Editing a minibinder against ribosomal RNA large subunit methyltransferase H

The starting design is a helical minibinder of 66 residues that lays its second and third helices against ribosomal RNA large subunit methyltransferase H from a Rhodobiaceae bacterium. Every structure and binding outcome described here comes from prediction, and none has been measured.

Target sequence: MVIKIIYIGNTKNNLNGIYQDYTSRIKNIKKTIGLKDIIFKEIKNSNKKNIREIKEEESIKLLNQRTNESLNILLDRKGKKIDSIKFSNLFYEQSLINKNINFFIGGSNGLKEEYHKDFDKIISFGDLTWPHKMFKIMLLEQIYRSITIINKHPYHK

Starting binder sequence: MSAEEFRELVRRYVEDPEIRQILLWLYSRDPDDPEALKHLLRILAENYPGEEGEKLRRMLRVLESQ

Predicted complex (target, then binder):
Amino acid sequence: MVIKIIYIGNTKNNLNGIYQDYTSRIKNIKKTIGLKDIIFKEIKNSNKKNIREIKEEESIKLLNQRTNESLNILLDRKGKKIDSIKFSNLFYEQSLINKNINFFIGGSNGLKEEYHKDFDKIISFGDLTWPHKMFKIMLLEQIYRSITIINKHPYHK
Amino acid sequence: MSAEEFRELVRRYVEDPEIRQILLWLYSRDPDDPEALKHLLRILAENYPGEEGEKLRRMLRVLESQ
Repeated sequence: MVIKIIYIGNTKNNLNGIYQDYTSRIKNIKKTIGLKDIIFKEIKNSNKKNIREIKEEESIKLLNQRTNESLNILLDRKGKKIDSIKFSNLFYEQSLINKNINFFIGGSNGLKEEYHKDFDKIISFGDLTWPHKMFKIMLLEQIYRSITIINKHPYHK
Repeated sequence: MSAEEFRELVRRYVEDPEIRQILLWLYSRDPDDPEALKHLLRILAENYPGEEGEKLRRMLRVLESQ
């Protein structure tokens, strides 16, 4: 399994050491789901001035990164709320069918809602708006936790 | 630990308001299993310099002592 995290934004911040530490820790515990790699892909924000045009351009940029051999998941406040156990089952189920996972994170204005249907799933981590630098930490921790839940409570025990 | 007790730890030991919100969010997702909170605190304490990192290490020690 390869996990790709595709996001609209700029990563110039003091948190890159944290992202690398998480990636290293996740790779060290990956044995139950056959995880091969975690890949970050940054897509630049739209240069448009109108919010409608920003949302349109950023939506299309993310949609162009979908792949047929992956589960394509949009992370958005308007998505379904999901607890840690249900989130972990997502990785377990994809590992059983040897599929990859692509996570998509929109810009600060979000995506045009009409494009939500073009993702396989839309998931929410809650109603709060998060800075992208912090949302990446939340996602990485949930990935790590999902693997630890699977390792602790495997269905084959 | 109760939600009120956890909010008090966060208020006492965490200065960055964005970090406070992540910790409160992690607690709310899995209040009966603090392993995600401890894991994040370890990573933050290793990556934050000076007094802020030391406060995060103190909070981690409090959670580990339960």

On the binder's helix 2, I22 and W25 cover a hydrophobic patch that includes target W130 and M138, while R29 reaches target I82, D83 and Q142. In the following loop, binder D30 and D33 form salt bridges with target R145. Helix 3 rests H39, L40, I43 and N47 against the target helix carrying I18, D21, Y22 and R25. Each variant is compared with the baseline, the best design so far, and edits always refer to binder residues.

The first variant, L40F with Y48I, is predicted to leave affinity about where it is. Position 40 on helix 3 trades contact with target Y22 for contact with I137, while loop position 48 loses its faint touch on target L15 and I18. Exchanging one hydrophobic contact for another may be an even trade. The starting design remains the baseline.

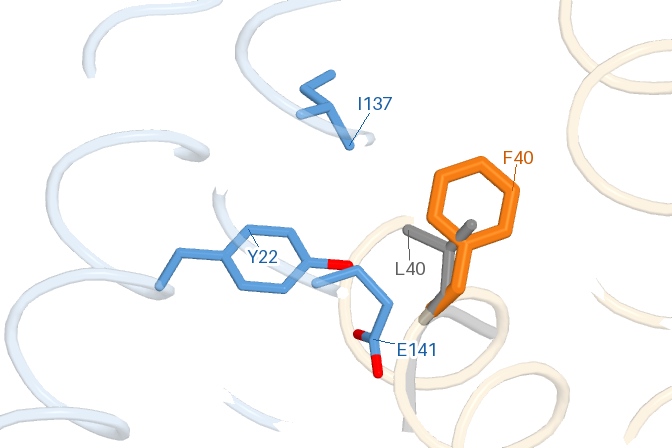
L40F is shown with target Y22, I137 and E141, with the old side chain gray, the new one orange and target residues blue, as in all the close-ups. Here and below, any dashes link polar atoms that lie close in one sampled model; some don't hold up in repeat predictions, and the text doesn't count them.

I22M with W25S seems to hurt predicted binding. Binder W25 lies against target F125, W130, M138 and Q142 and hydrogen-bonds to the F125 backbone. Serine gives up most of this, settling against target L128 and hydrogen-bonding to W130, while M22 loses W130. The missing ring is a plausible cause, though the edits are not separated.

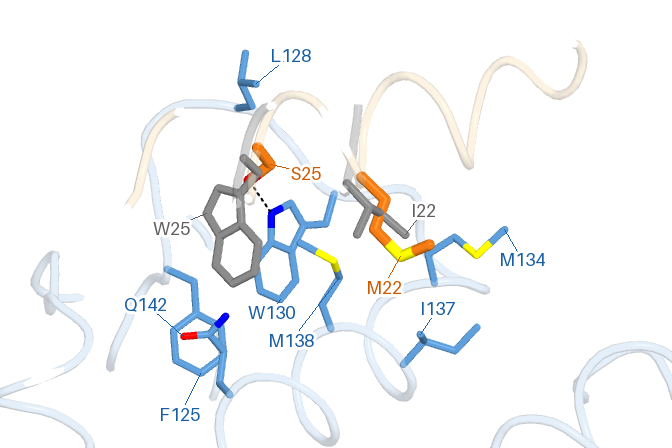
W25S and I22M are shown with target F125, W130, M134 and M138.

Following E18D and R29L, the target is expected to be bound far less well. The binder's shorter D18 keeps the salt bridge to target K133 but leaves P131. Leucine at 29 cannot make arginine's hydrogen bonds to the target's I82 backbone and Q142 side chain, and only grazes Q142. The larger change in contacts is therefore at position 29.

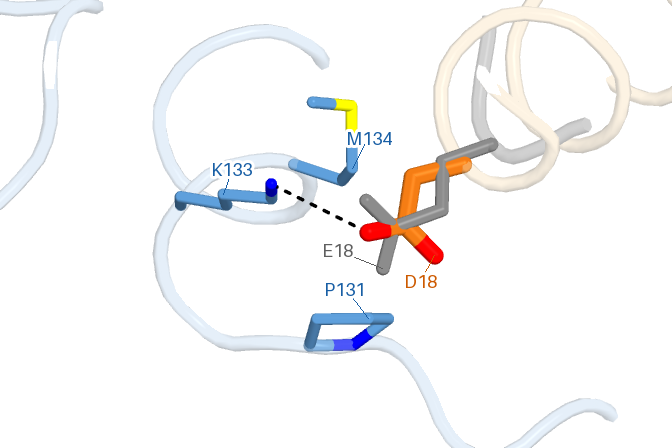
E18D is shown with target P131, K133 and M134.

Set against the baseline, the variant with Y27F and R29M is far inferior in predicted binding. Binder position 27 has no steady contact with the target in either form. Methionine at 29 still lies against target D83 but loses both hydrogen bonds, which suggests that length alone cannot substitute for arginine's polar tip.

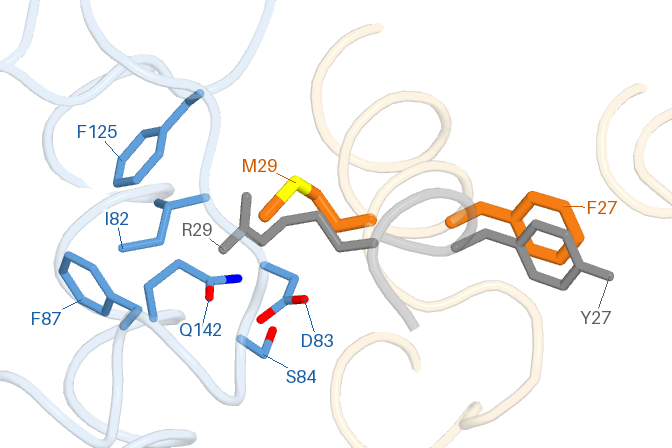
R29M and Y27F are shown with target I82, D83, S84 and Q142.

I22F with H39D is predicted to weaken affinity greatly. Binder F22 keeps target M134, I137 and M138 but loses W130. On helix 3, H39 touches target Y22, R25 and Y144 and hydrogen-bonds to E141, whereas D39 finds no steady partner. Both helices lose contacts, so either edit could be responsible.

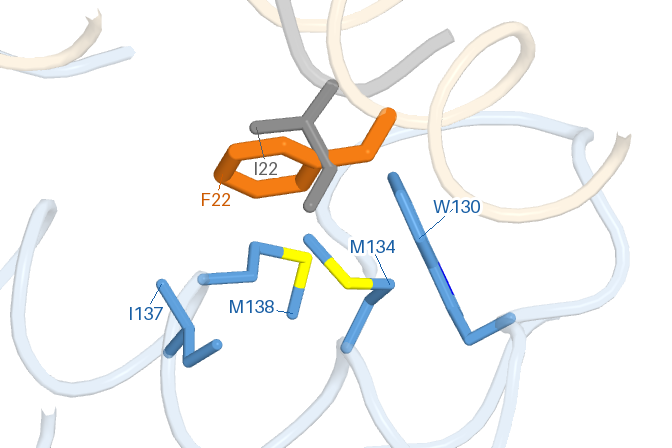
I22F is shown with target W130, M134, I137 and M138.

Combining R29M and H39D appears to do great harm to modelled binding. Binder M29 again retains only target D83, and D39 just brushes target Y144. The pair removes hydrogen bonds to the target from both helices and replaces none, which probably explains the loss.

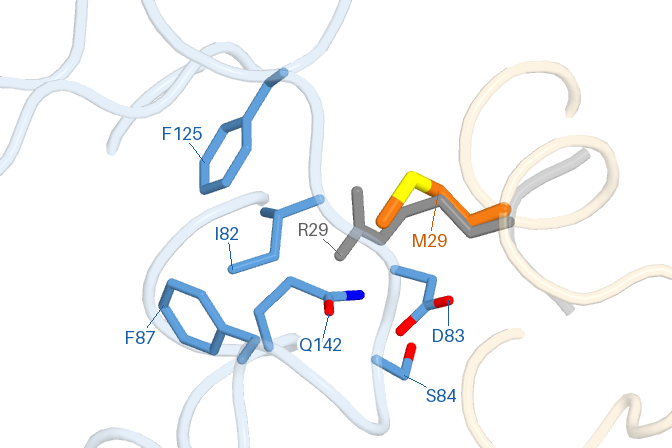
R29M is shown with target I82, D83, S84 and Q142.

With D33R and L40M, the target should be held much more weakly, according to the prediction. Reversing the charge at binder loop position 33 removes a salt bridge to target R145, and the new arginine, possibly repelled, makes no steady contact. Binder M40 moves from target Y22 to I137. Phenylalanine made the same move in a neutral variant, so the charge reversal is the likelier cause.

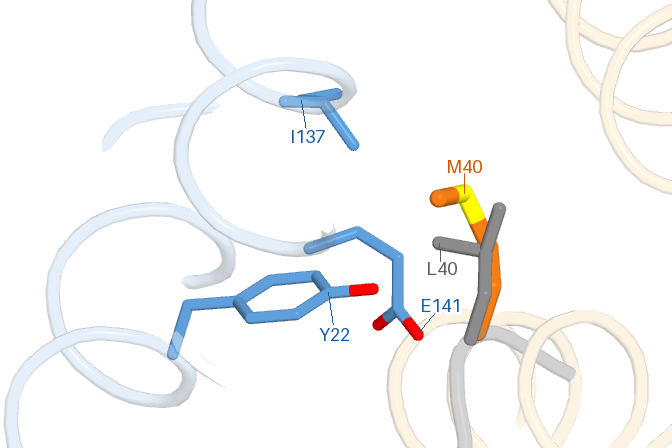
L40M is shown with target Y22, I137 and E141.

The variant with L40F and N47D compares very poorly with the baseline in predicted binding. It cannot be placed reliably on the target, so its contacts cannot be read. In the baseline, binder L40 touches target Y22 and N47 touches target I18. Since L40F was tolerated earlier, suspicion falls on the new acid near target D21, although N47D is not tested alone.

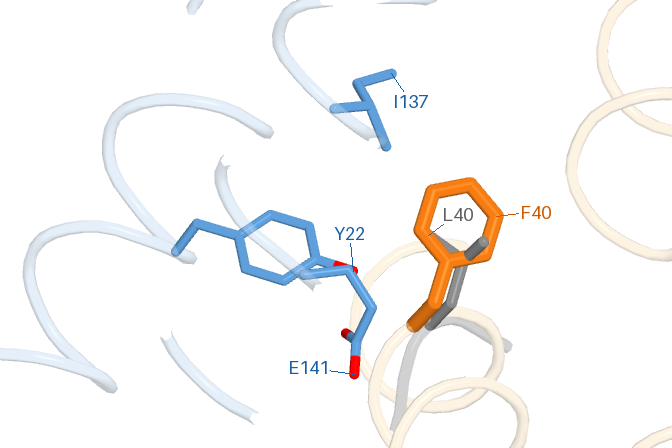
L40F is shown with target Y22, I137 and E141, with the variant laid onto the earlier design's pose.

R29L with A36R lowers predicted affinity sharply. Binder L29 again loses arginine's hydrogen bonds. On helix 3, the small A36 rests on target E141, while R36 hydrogen-bonds to target S84 but presses against the like-charged R145. Whatever that new bond offers, it does not make up for the other changes.

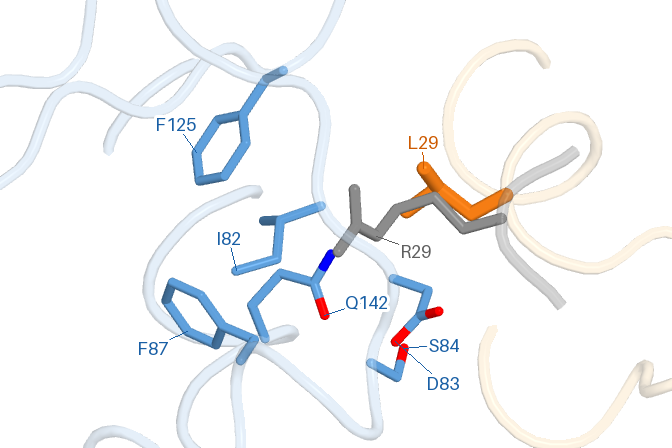
R29L is shown with target I82, D83, S84 and Q142.

L26R with Y48F seems to help predicted binding. Binder L26 merely lies against target E141, whereas arginine keeps that contact and adds a salt bridge, despite having target R145 nearby. Binder F48 settles onto target L15 and I18, which tyrosine scarcely reached. Either better charge matching or better hydrophobic contact could account for the gain. Both edits enter the baseline, in which binder H39 now touches only target Y144.

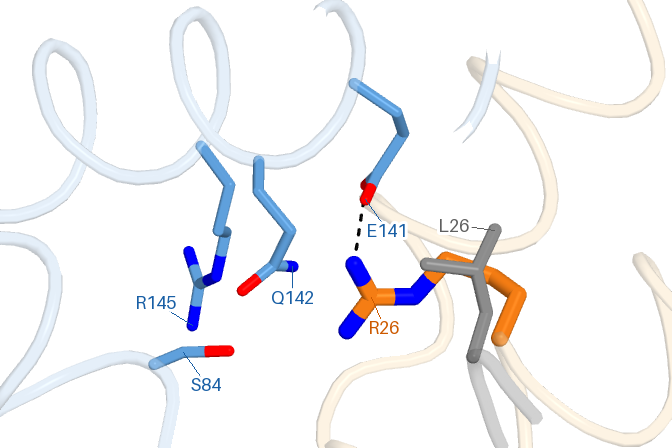
L26R is shown with target S84, E141, Q142 and R145.

After D30N and I43V, the target is expected to be bound less well than by this new baseline. Binder D30 hydrogen-bonds to target S84 and forms a salt bridge with R145, but neutral asparagine hardly touches either. The smaller V43 keeps target Y22 and R25 and loses D21. These conservative edits each remove something, and both may contribute.

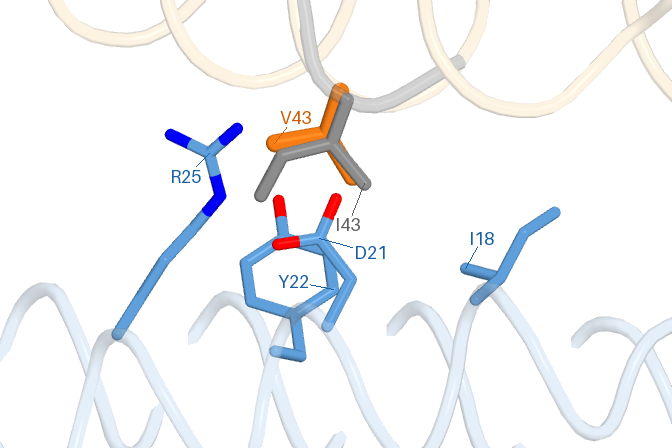
I43V is shown with target I18, D21, Y22 and R25.

Measured only by prediction against the baseline, the variant with W25Q and H39L is a far inferior binder. Binder L39 touches target Y144 just as histidine does. Q25 keeps target W130 and M138 and picks up L128, but loses F125, its backbone hydrogen bond and Q142. Binder R29 also loses its bond to target I82, suggesting that the tryptophan helps position its neighbor.

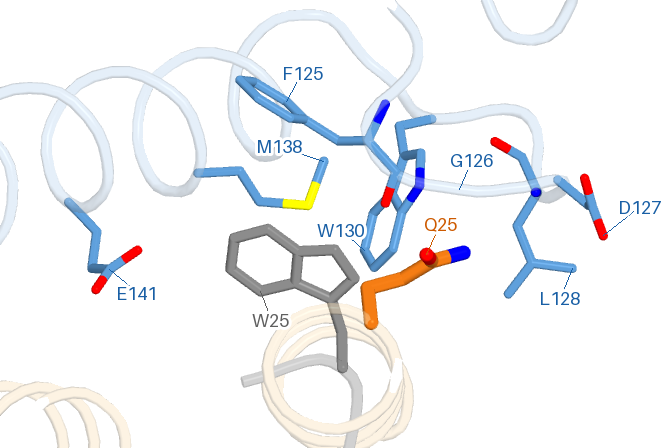
W25Q is shown with target F125, L128, W130 and M138.

W25L with R29S is predicted to cause a large loss of affinity, and no dependable pose emerges. The original side chains sit one turn apart on binder helix 2, and both touch target F125 and Q142. Neither replacement has the reach to be likely to reproduce their hydrogen bonds to the target backbone.

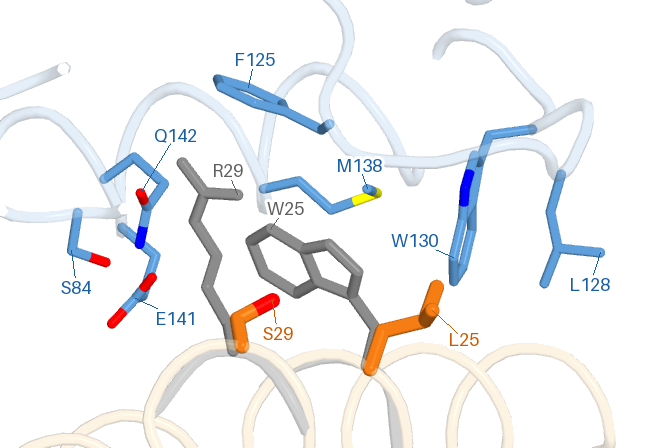
R29S and W25L are shown with target S84, F125, W130 and Q142, with the variant laid onto the earlier design's pose.

Q21M with R29N looks harmful to predicted binding. Binder M21 lies on target W130, as glutamine does. N29 is polar but short, and only skims target I82, D83, S84 and Q142. A hydrogen bond from binder R26 to target Q142 appears, which may explain why the loss is smaller than in the earlier variants at position 29.

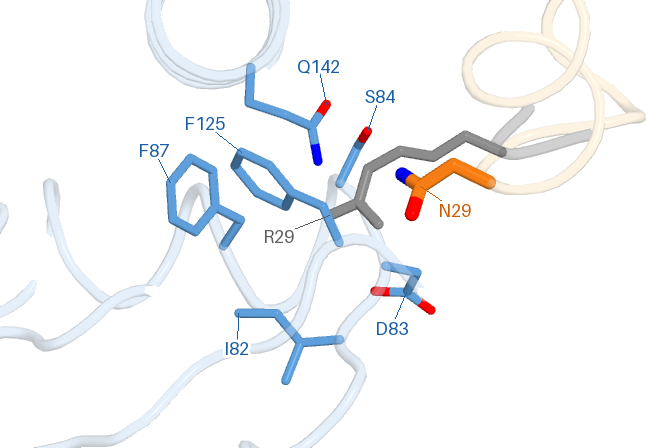
R29N is shown with target I82, D83, S84 and Q142.

Following H39D and N47H, the target is predicted to be bound better. Binder D39 keeps target Y144 and gains a salt bridge to R145. H47 preserves asparagine's contact with target I18 and hydrogen bond to D21, and adds contact with G17, including a backbone hydrogen bond. H39D appeared in two much poorer variants, but with different partner edits and on a baseline where histidine had more contacts to lose. Its own contribution remains unclear, and both edits are carried forward.

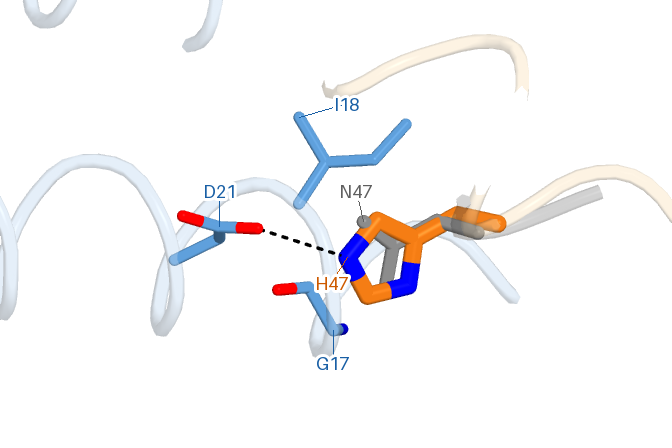
N47H is shown with target G17, I18 and D21.

Compared with that baseline, the variant with E46K and M59L is superior in predicted binding. On binder helix 3, E46 places a negative charge near target D21, and lysine turns this mismatch into a salt bridge. Position 59 on helix 4 has no steady target contact either way. The charge reversal is the natural explanation, though an indirect effect of M59L is possible. Both edits join the baseline.

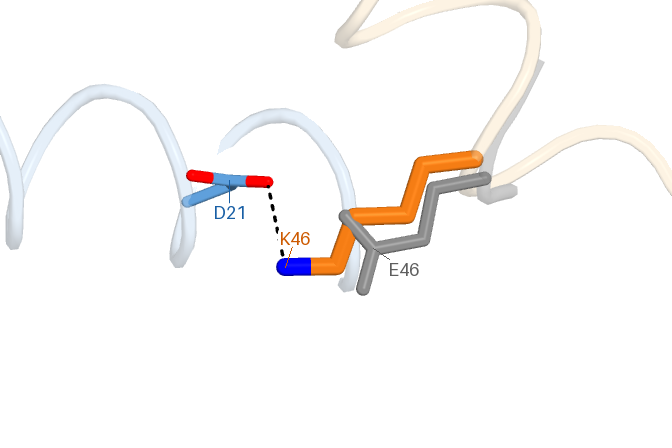
E46K is shown with target D21.

R29Y with L44K is predicted to weaken affinity severely, leaving no trustworthy pose. A rigid tyrosine is unlikely to reproduce the bonds from binder R29 to target I82 and Q142. Lysine also introduces a charge where binder L44 lightly touches the hydrophobic target I18. Without a pose, neither explanation can be checked.

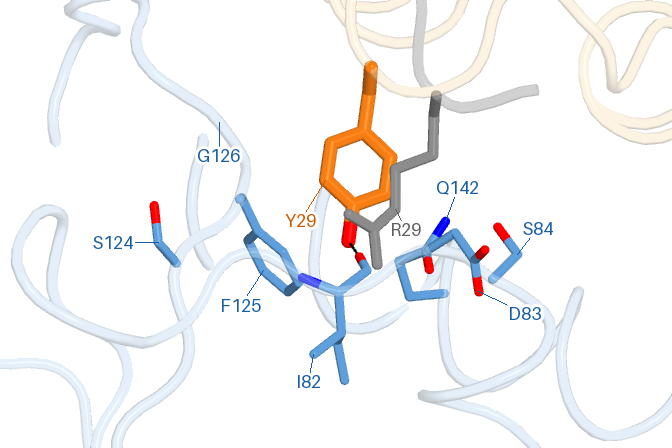
R29Y is shown with target I82, D83, F125 and Q142.

E18D with I22L seems neutral for predicted binding. Binder D18 keeps target M134 but loses the K133 salt bridge, and L22 keeps target M134, I137 and M138 but loses W130. These contacts appear dispensable here, which suggests that the earlier variants editing positions 18 and 22 suffered mainly from their other edits. The baseline is unchanged.

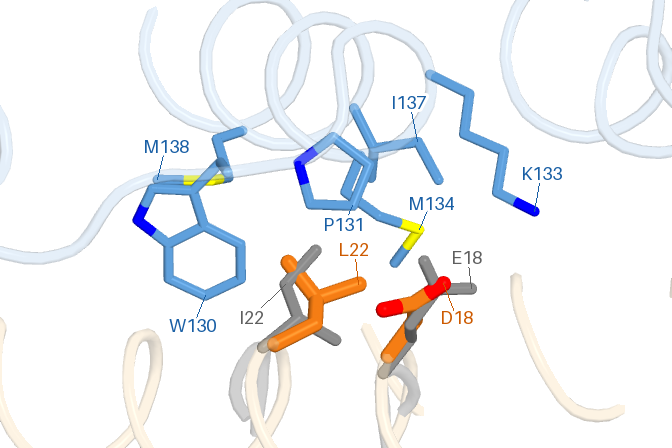
I22L and E18D are shown with target W130, K133, M134 and M138.

With D30G and I43E, the target is expected to be bound far less well. Glycine removes the hydrogen bond from binder position 30 to target S84 and may loosen the loop. Binder E43 gains a salt bridge to target R25, but leaves I18 and brings negative charge close to D21. Binder F48 loses target I18 too. The new salt bridge apparently cannot offset these costs.

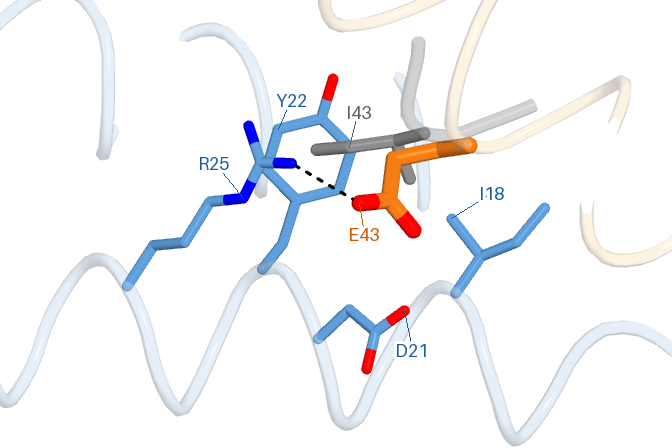
I43E is shown with target I18, D21, Y22 and R25.

The best design overall is the baseline carrying L26R, H39D, E46K, N47H, Y48F and M59L. It is predicted to bind far better than the starting design, and its modelled interface is confident.

Final binder sequence: MSAEEFRELVRRYVEDPEIRQILLWRYSRDPDDPEALKDLLRILAKHFPGEEGEKLRRLLRVLESQ

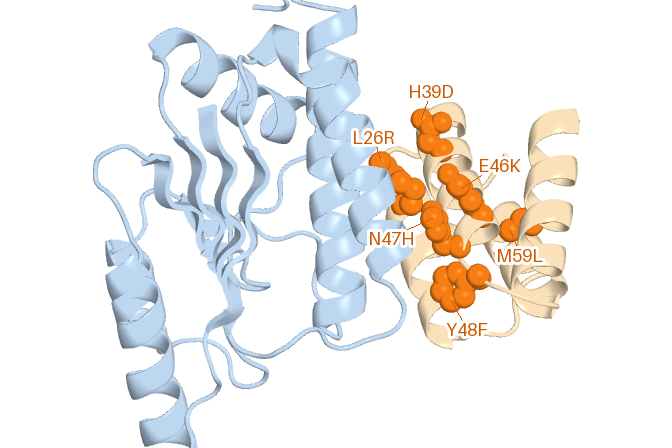
The final complex is shown with the target pale blue, the binder pale orange and the side chains that differ from the start as orange spheres.

The predictions favor a binder that keeps W25 and R29 on helix 2. The tryptophan covers target F125, W130 and M138 and bonds to the F125 backbone, while the arginine reaches the I82 backbone and Q142. Every variant replacing either has poorer predicted binding, though each also carries a second edit. Beside them, binder position 22 suits isoleucine or leucine against target M134, I137 and M138.

Around this core, the predictions favor positive side chains facing the target's acids, with binder R26 at E141 and K46 at D21, and aspartate at binder position 30 near target S84 and R145. Along the target's G17 to R25 stretch, they favor isoleucine at binder position 43, histidine at 47 and phenylalanine at 48. Binder positions 18 and 40 appear more forgiving, and D39 makes no steady contact in the final model. The changes to avoid, as far as these paired edits show, are replacing W25 or R29, stripping the acid from position 30, placing arginine at 33 or 36 near target R145, and placing an acid at 43 or 47 near target D21.